Q: The target is holo-[acyl-carrier-protein] synthase from Lactobacillales: MIYGTGIDITDLARVQQVVSDYPAFLTRVLTPGELSDYQRLSGQRAVEFLAGRWSVKESYGKALGTGIGKAFGFQDLEVRDNAVGRPEVRRQPFRGIAHVSISHTATVVMTQVILERGQ

The starting nanobody is: EVQLVESGGRLVRTGGSLRLSCAASGDIDSIYFMGWFRQAPGKEREVVAEIGKSGDQTWHADFVKGRFTISRDNAKNTVYLQMNSLKPEDTAVYYCAAIPSSPASGPLMHWGQGTQVTVSS

Backbone model:
Amino acid sequence: MIYGTGIDITDLARVQQVVSDYPAFLTRVLTPGELSDYQRLSGQRAVEFLAGRWSVKESYGKALGTGIGKAFGFQDLEVRDNAVGRPEVRRQPFRGIAHVSISHTATVVMTQVILERGQ
Amino acid sequence: EVQLVESGGRLVRTGGSLRLSCAASGDIDSIYFMGWFRQAPGKEREVVAEIGKSGDQTWHADFVKGRFTISRDNAKNTVYLQMNSLKPEDTAVYYCAAIPSSPASGPLMHWGQGTQVTVSS
């Protein structure tokens, strides 16, 4: 049974500007595992990764019905790629299954989260 | 738009205390983080402290930990920086900043005009 869904669209140039103005933002948004993945990247790929992880946390908050705030923060969700390169939830507050999809162009990232719960 | 207005900066002696205020107005429901930054002459701007929308998520830089405390009053849409045990190296222009909840449109960082804090020996 679908508990909730969320979608988010994020402009890559905007994310790059935040990192330029506020470098500590990386450790606020990214979990230690996600930060490790980010640090292996450079240039456009690093921006795409950060934008994807920020955007998926926005989508997750929408699917949860809380948004990002007191009940759900950036550090409560960890998303890392699995062996075939698909984003996978490694840690989350939701008791159920989270499905994550991330796509991007040269300028935009789009994410979707679907939360399913069991019986 | 979001507008941020800082106040409370002034001259104080070493060991003194100050409380800075940042009043937010406009589209404030779109704000995710608010924070205090500072810039001393000849140095890069650096983050001092930040606070999340609910007020429970706070962070303080190591160079101010134990001395400065960020807080907020959601009824007044105001963020505070309580500065205790001030040192001459805390002399800087202090800026309030806001990060929007979503990076979808508009500026990602909203900045106040800054308030001068000067700590004398």

A: All structures and outcomes here come from computation, not experiment.

Q: What does p.Gly52Trp + p.Gln57Arg do in the binder's CDR2?

A: Computed binding goes up, making this the parent, the design that subsequent changes build on. Both positions go from little contact to real engagement: Trp52 rests against target Phe74, and Arg57 forms a salt bridge with target Asp76. The pose also shifts, so neither change can take sole credit.

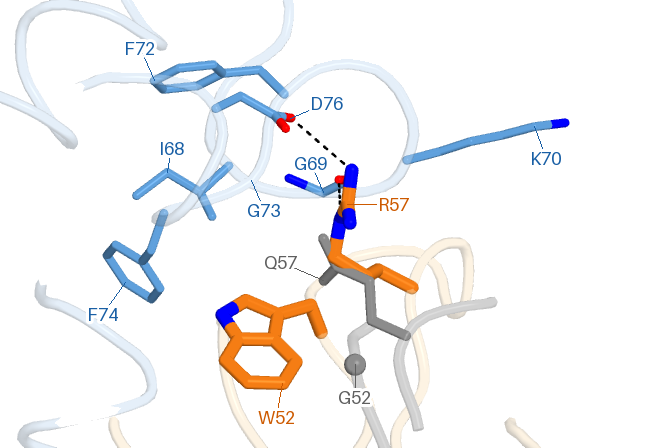
Changes p.Gly52Trp + p.Gln57Arg near target Phe74 and Asp76, with old side chains gray, new ones orange and target residues blue. In every panel, a dashed line is a polar contact in that particular model; the description keeps to bonds found in a majority of the models.

Q: And p.Trp59Ala + p.Ile99Val?

A: It comes out far behind in the prediction, with no reliable pose. In the parent, Trp59 lies against target Arg28, and Ile99 in CDR3 against target Phe25 and Trp54. Shrinking both may remove too much packing.

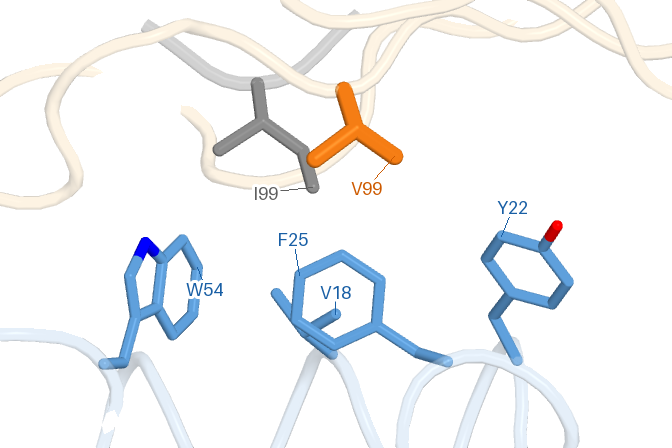
Change p.Ile99Val near target Phe25 and Trp54.

Q: What about p.Trp52Leu + p.Trp59Gln?

A: Computed binding is about level, so the parent stays. Position 52 trades target Phe74 for Arg28, while Gln59 hydrogen-bonds to that arginine where tryptophan had packed. The new contacts may offset the old.

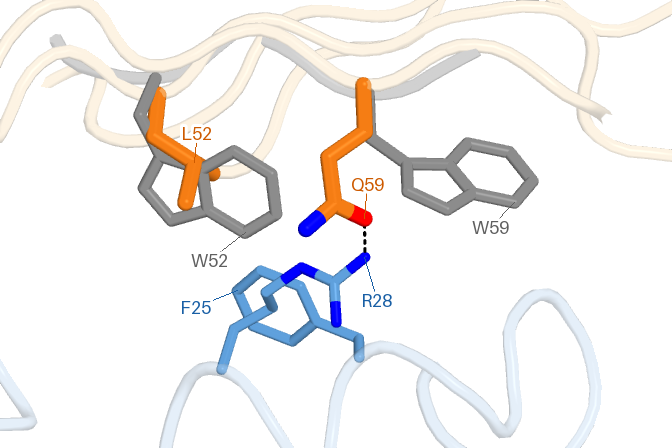
Changes p.Trp52Leu + p.Trp59Gln near target Arg28, with the parent overlaid on the new pose.

Q: How does p.Glu50Ile + p.Arg57Tyr fare?

A: The predicted effect is strongly negative, and the binder's placement becomes uncertain. Glu50 in CDR2 normally hydrogen-bonds to target Tyr22 and pairs with target Arg28, while Arg57 pairs with target Asp76. Neutral replacements can keep neither salt bridge, a likely cost.

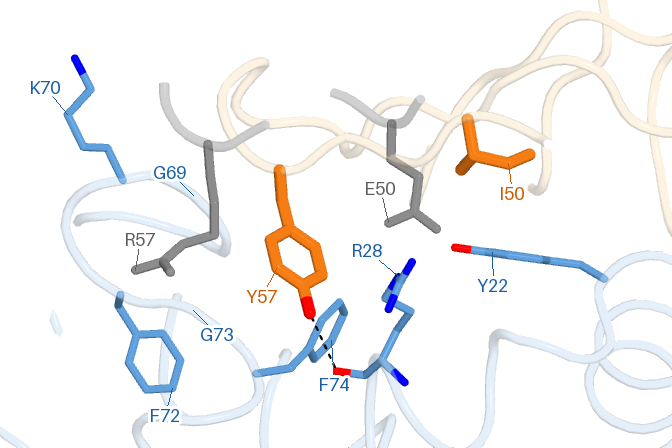
Changes p.Glu50Ile + p.Arg57Tyr near target Tyr22, Arg28 and Phe74.

Q: And p.Glu50Trp + p.Ser105Tyr?

A: Computed binding goes down sharply, leaving no dependable pose. Ser105 in CDR3 only grazes target Asp11 and Arg14, so losing Glu50's charge pair seems the likelier cause, though either large ring could crowd the interface.

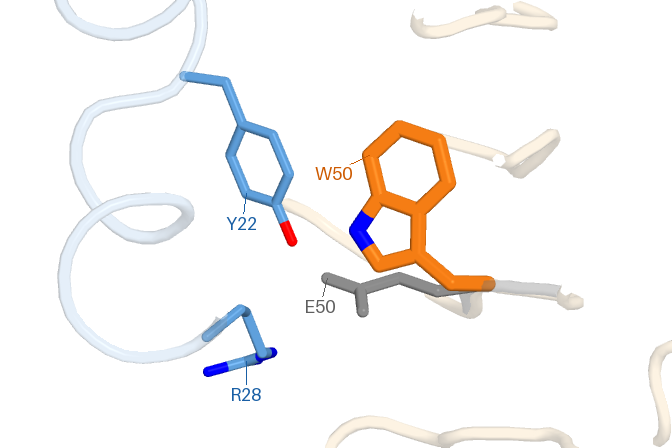
Change p.Glu50Trp near target Tyr22 and Arg28, overlaid on the parent's pose.

Q: What happens with p.Glu50His + p.Pro103Gly + p.Gly106Leu + p.Leu108Phe?

A: It is computed to be highly unfavorable, without a settled placement. Histidine lacks the negative charge that suits target Arg28. CDR3 also loses a rigid proline, a flexible glycine and the leucine lying against target Arg14, so the causes cannot be separated.

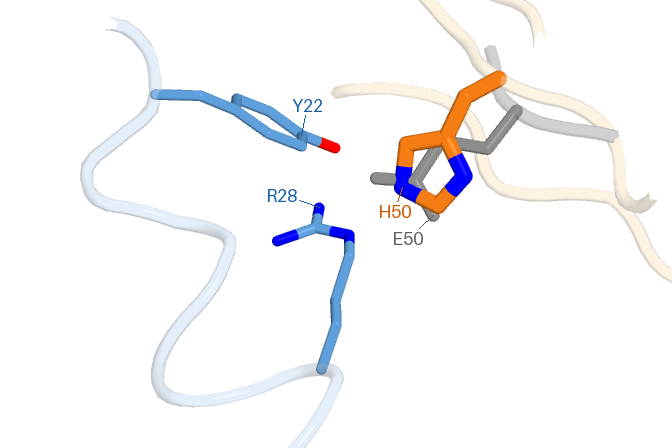
Change p.Glu50His near target Tyr22 and Arg28.

Q: What of p.Tyr32Val + p.Glu50Arg?

A: This round falls far behind in the prediction and yields no trustworthy pose. Tyr32 in CDR1 contacts target Trp54 and Phe74 and hydrogen-bonds to target Glu58. Valine has neither its ring nor its hydroxyl, and Arg50 would probably repel target Arg28.

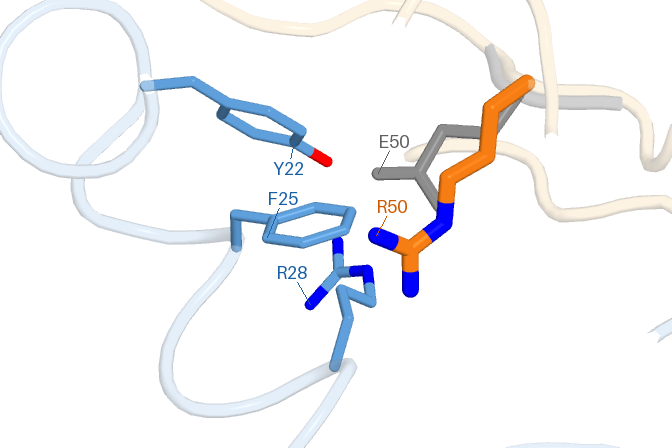
Change p.Glu50Arg near target Tyr22 and Arg28, overlaid on the parent's pose.

Q: And p.Tyr32Arg + p.Gly106Asp?

A: Computed binding goes down, and the pose is uncertain. The new charges look complementary to target Glu58 and Arg14, but may not repay the loss of Tyr32's aromatic packing and Gly106's flexibility.

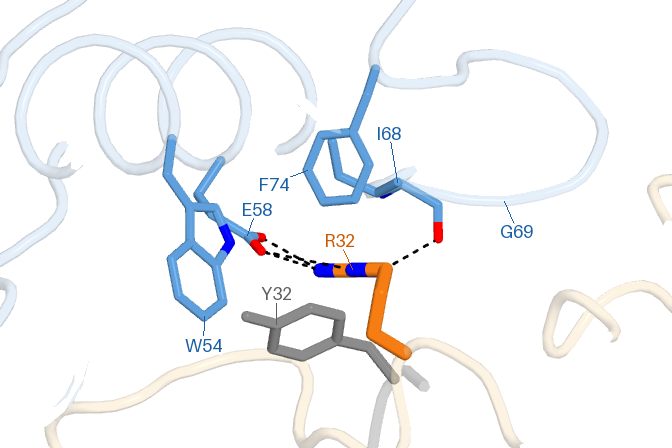
Change p.Tyr32Arg near target Trp54, Glu58 and Phe74.

Q: What does p.Gly106Tyr + p.Leu108His do?

A: The predicted effect is roughly neutral, and the parent is kept. Tyr106 packs against target Ile9 and Arg14, which glycine only brushes, and His108 keeps leucine's contact with that arginine while adding a hydrogen bond. However, Tyr32 loses its hydrogen bond to target Glu58, perhaps cancelling the gains.

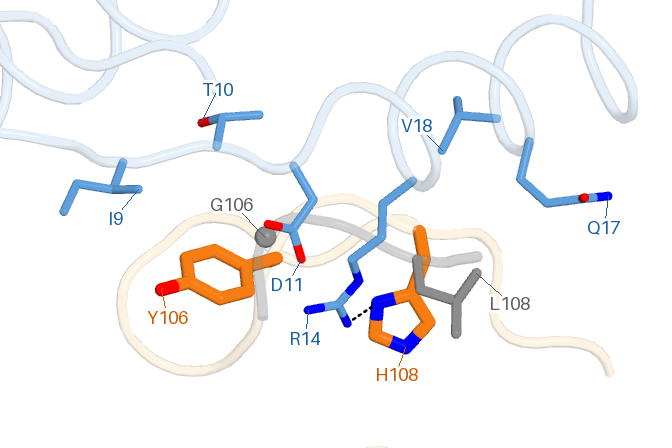
Changes p.Gly106Tyr + p.Leu108His near target Ile9 and Arg14.

Q: How about p.Arg57Asn + p.Pro103Phe?

A: It comes out behind in the prediction. Unlike proline, Phe103 nestles among target residues including Val15, Val18, Phe25 and Trp54. But the pose shifts, Ile99 leaves target Phe25, and the salt bridge to target Asp76 disappears. The new packing may come at too high a price.

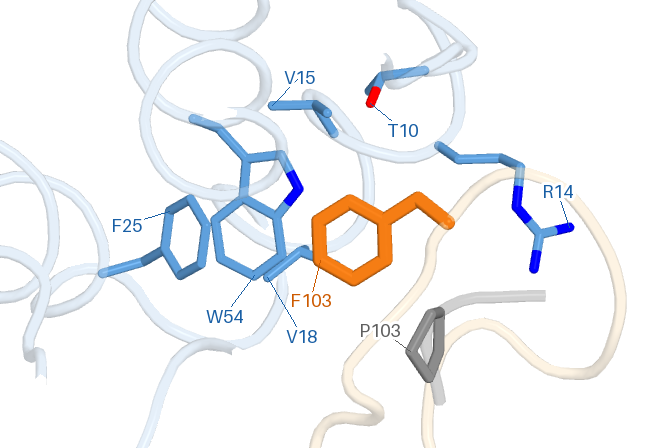
Change p.Pro103Phe near target Val18, Phe25 and Trp54, with the parent overlaid on the new pose.

Q: And p.Tyr32Thr + p.Asp56Tyr?

A: The pair is computed to be unfavorable, with no clear placement. Threonine is probably too short to reproduce Tyr32's contacts with target Trp54, Glu58 and Phe74, and CDR2 loses an acid lying against target Lys70.

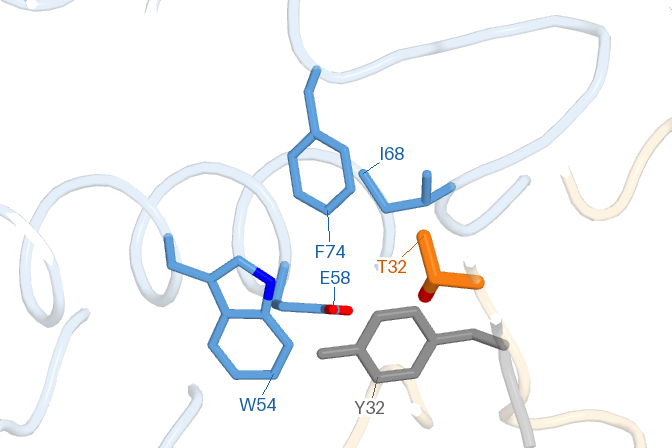
Change p.Tyr32Thr near target Trp54, Glu58 and Phe74.

Q: What comes of p.Ser54Gly + p.Met109Leu?

A: Computed binding goes up greatly, and this becomes the parent. In CDR3, position 109 exchanges packing against target Tyr22 for a backbone hydrogen bond to target Gln17. Gly54 skims target Gly69 and Lys70, where serine has no steady contact, and Trp52 gains a hydrogen bond to target Tyr22. Glycine may let CDR2 settle, but these modest differences hardly explain so large a gain.

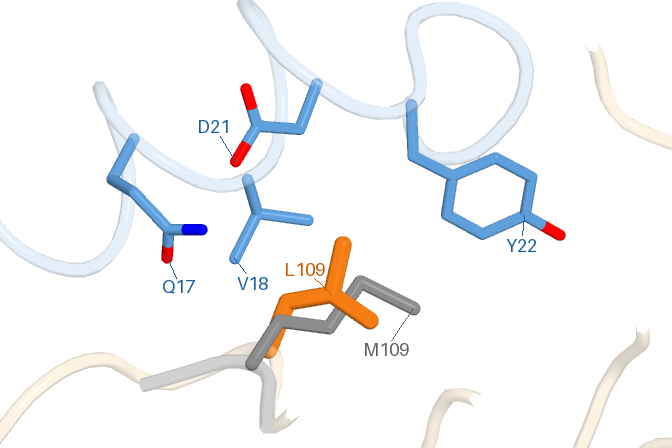
Change p.Met109Leu near target Gln17 and Tyr22.

Q: And p.Arg57Lys + p.Ile99Pro + p.Ser101Arg + p.Gly106Val?

A: The predicted effect is strongly negative, with no credible pose. Arg57 has no steady contact in this parent, so suspicion falls on CDR3. Its changes could disturb Ile99's packing against target Phe25 and Trp54, or Gly106's backbone hydrogen bond to target Arg14.

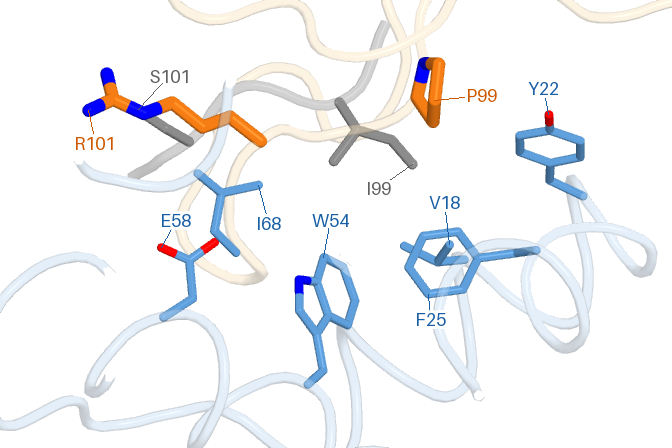
Changes p.Ile99Pro + p.Ser101Arg near target Phe25, Trp54 and Glu58.

Q: What about p.Phe33Ile + p.Ala104Val + p.Ser105Gln + p.Leu108Arg?

A: Computed binding goes down. Gln105 adds hydrogen bonds to target Asp11 and Arg14, while Val104 remains peripheral. But Ile33 loosens CDR1's contact with target Tyr22, and Arg108 gives up leucine's packing against target Val18 and Trp54 while placing positive charge beside target Arg14. Those costs plausibly dominate.

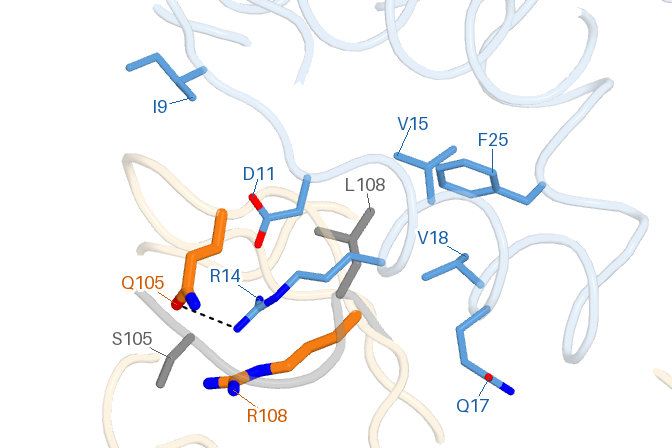
Changes p.Ser105Gln + p.Leu108Arg near target Asp11, Arg14 and Val18.

Q: How does p.Phe33Ile + p.Gly106Asp + p.Pro107Arg + p.Leu109Thr do?

A: It lands far behind in the prediction, its placement unresolved. Phe33's ring against target Tyr22 is gone, and Arg107 could repel target Arg14. The backbone hydrogen bonds from positions 106 and 109 may suffer too.

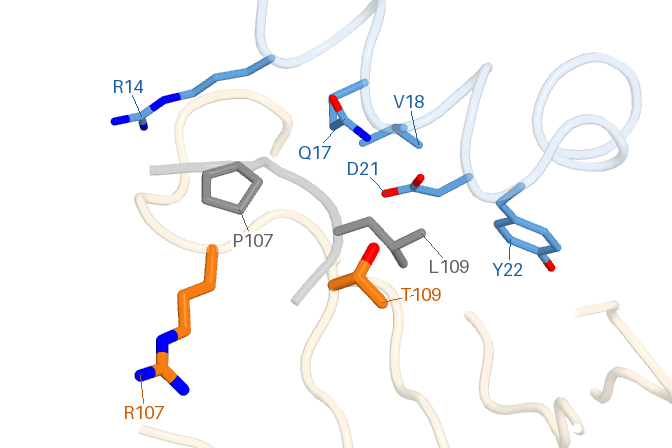
Changes p.Pro107Arg + p.Leu109Thr near target Arg14 and Gln17.

Q: And p.Phe33Tyr + p.Leu109Arg?

A: This round is computed to be very unfavorable and gives no reliable pose. It adds a hydroxyl to the ring touching target Tyr22 and a charge near target Val18. Either might sit poorly against those largely nonpolar side chains.

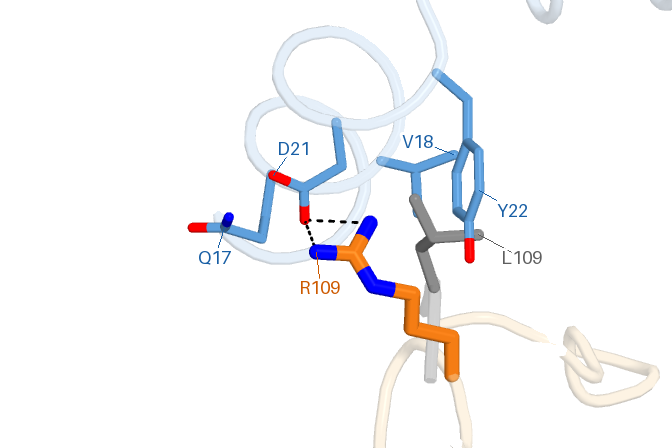
Change p.Leu109Arg near target Gln17, Val18 and Tyr22.

Q: What happens with p.Ile99Val + p.Pro100Val + p.Pro103Arg + p.Pro107Asp?

A: It comes out ahead in the prediction and becomes the parent. Val99 keeps target Trp54 and swaps target Phe25 for Tyr22, while Ser101 gains a hydrogen bond to target Glu58. Val100 and Asp107 make little contact, and Arg103 lies against target Lys62 despite their like charges. Replacing the prolines may let CDR3 fit better, though no change is isolated.

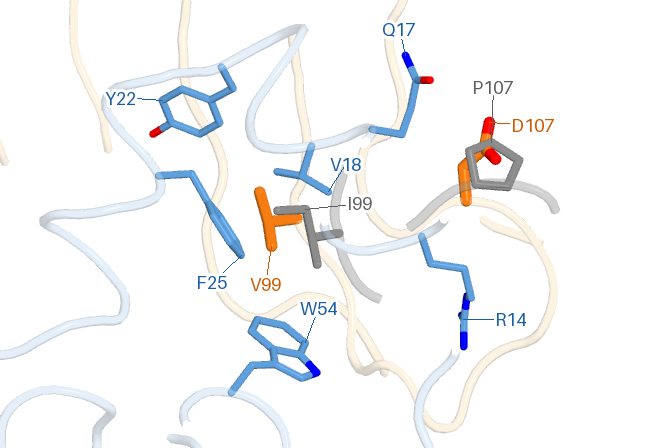
Changes p.Ile99Val + p.Pro107Asp near target Arg14, Tyr22 and Trp54.

Q: And p.Gly54Ser + p.Ser101Gly?

A: The predicted effect is negative. Ser54 gains contact with target Lys70, but Gly101 loses the hydrogen bond to target Glu58, and neighboring Ser102 loses contacts with target Thr10, Arg14 and Trp54. Ser101 may help hold this stretch in place.

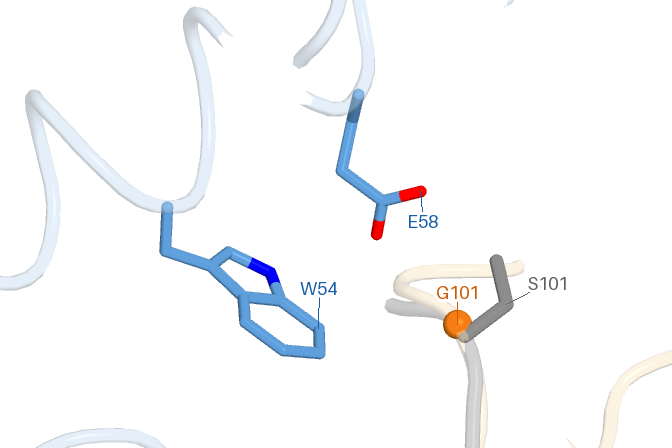
Change p.Ser101Gly near target Trp54 and Glu58.

Q: What does p.Phe33Asp + p.Leu109Ile do?

A: Computed binding goes down steeply. Asp33 makes a hydrogen bond to target Tyr22 and a salt bridge with target Arg28, both partners of the old ring, and Ile109 packs much like leucine. Yet Glu50 loses its hydrogen bond to target Tyr22, and Ser102 those to target Asp8 and Trp54. The added acid may disrupt an existing network.

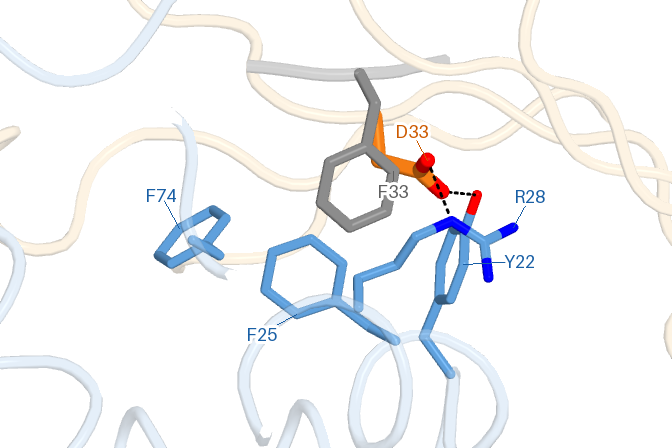
Change p.Phe33Asp near target Tyr22 and Arg28.

Q: Which design is best overall?

A: The parent from round 17, far ahead of the start in the prediction, carries p.Gly52Trp + p.Ser54Gly + p.Gln57Arg + p.Ile99Val + p.Pro100Val + p.Pro103Arg + p.Pro107Asp + p.Met109Leu.

Its sequence is: EVQLVESGGRLVRTGGSLRLSCAASGDIDSIYFMGWFRQAPGKEREVVAEIWKGGDRTWHADFVKGRFTISRDNAKNTVYLQMNSLKPEDTAVYYCAAVVSSRASGDLLHWGQGTQVTVSS

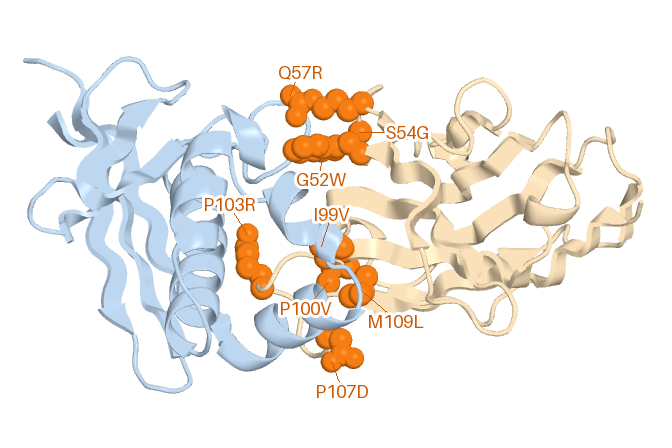
The final complex, with the target pale blue, the binder pale orange and side chains that differ from the start as orange spheres.

Q: What does this target want from a binder?

A: The predictions favor an acid at binder position 50 facing target Tyr22 and Arg28, with Phe33 and framework Phe37 packing alongside. They favor tyrosine at 32, whose ring meets target Trp54, Ile68 and Phe74 while it hydrogen-bonds to target Glu58.

In CDR3, they favor aliphatic side chains at 99, 108 and 109 over the patch formed by target Val18, Tyr22 and Trp54. Small polar Ser101 and Ser102 supply hydrogen bonds around target Glu58, and backbone hydrogen bonds at 102, 104 and 106 hold target Arg14.

Because changes always come in groups, these preferences are inferences. The predictions argue against replacing Glu50, Tyr32 or Phe33, putting arginine at 107 to 109, and adding contacts at the expense of established hydrogen bonds.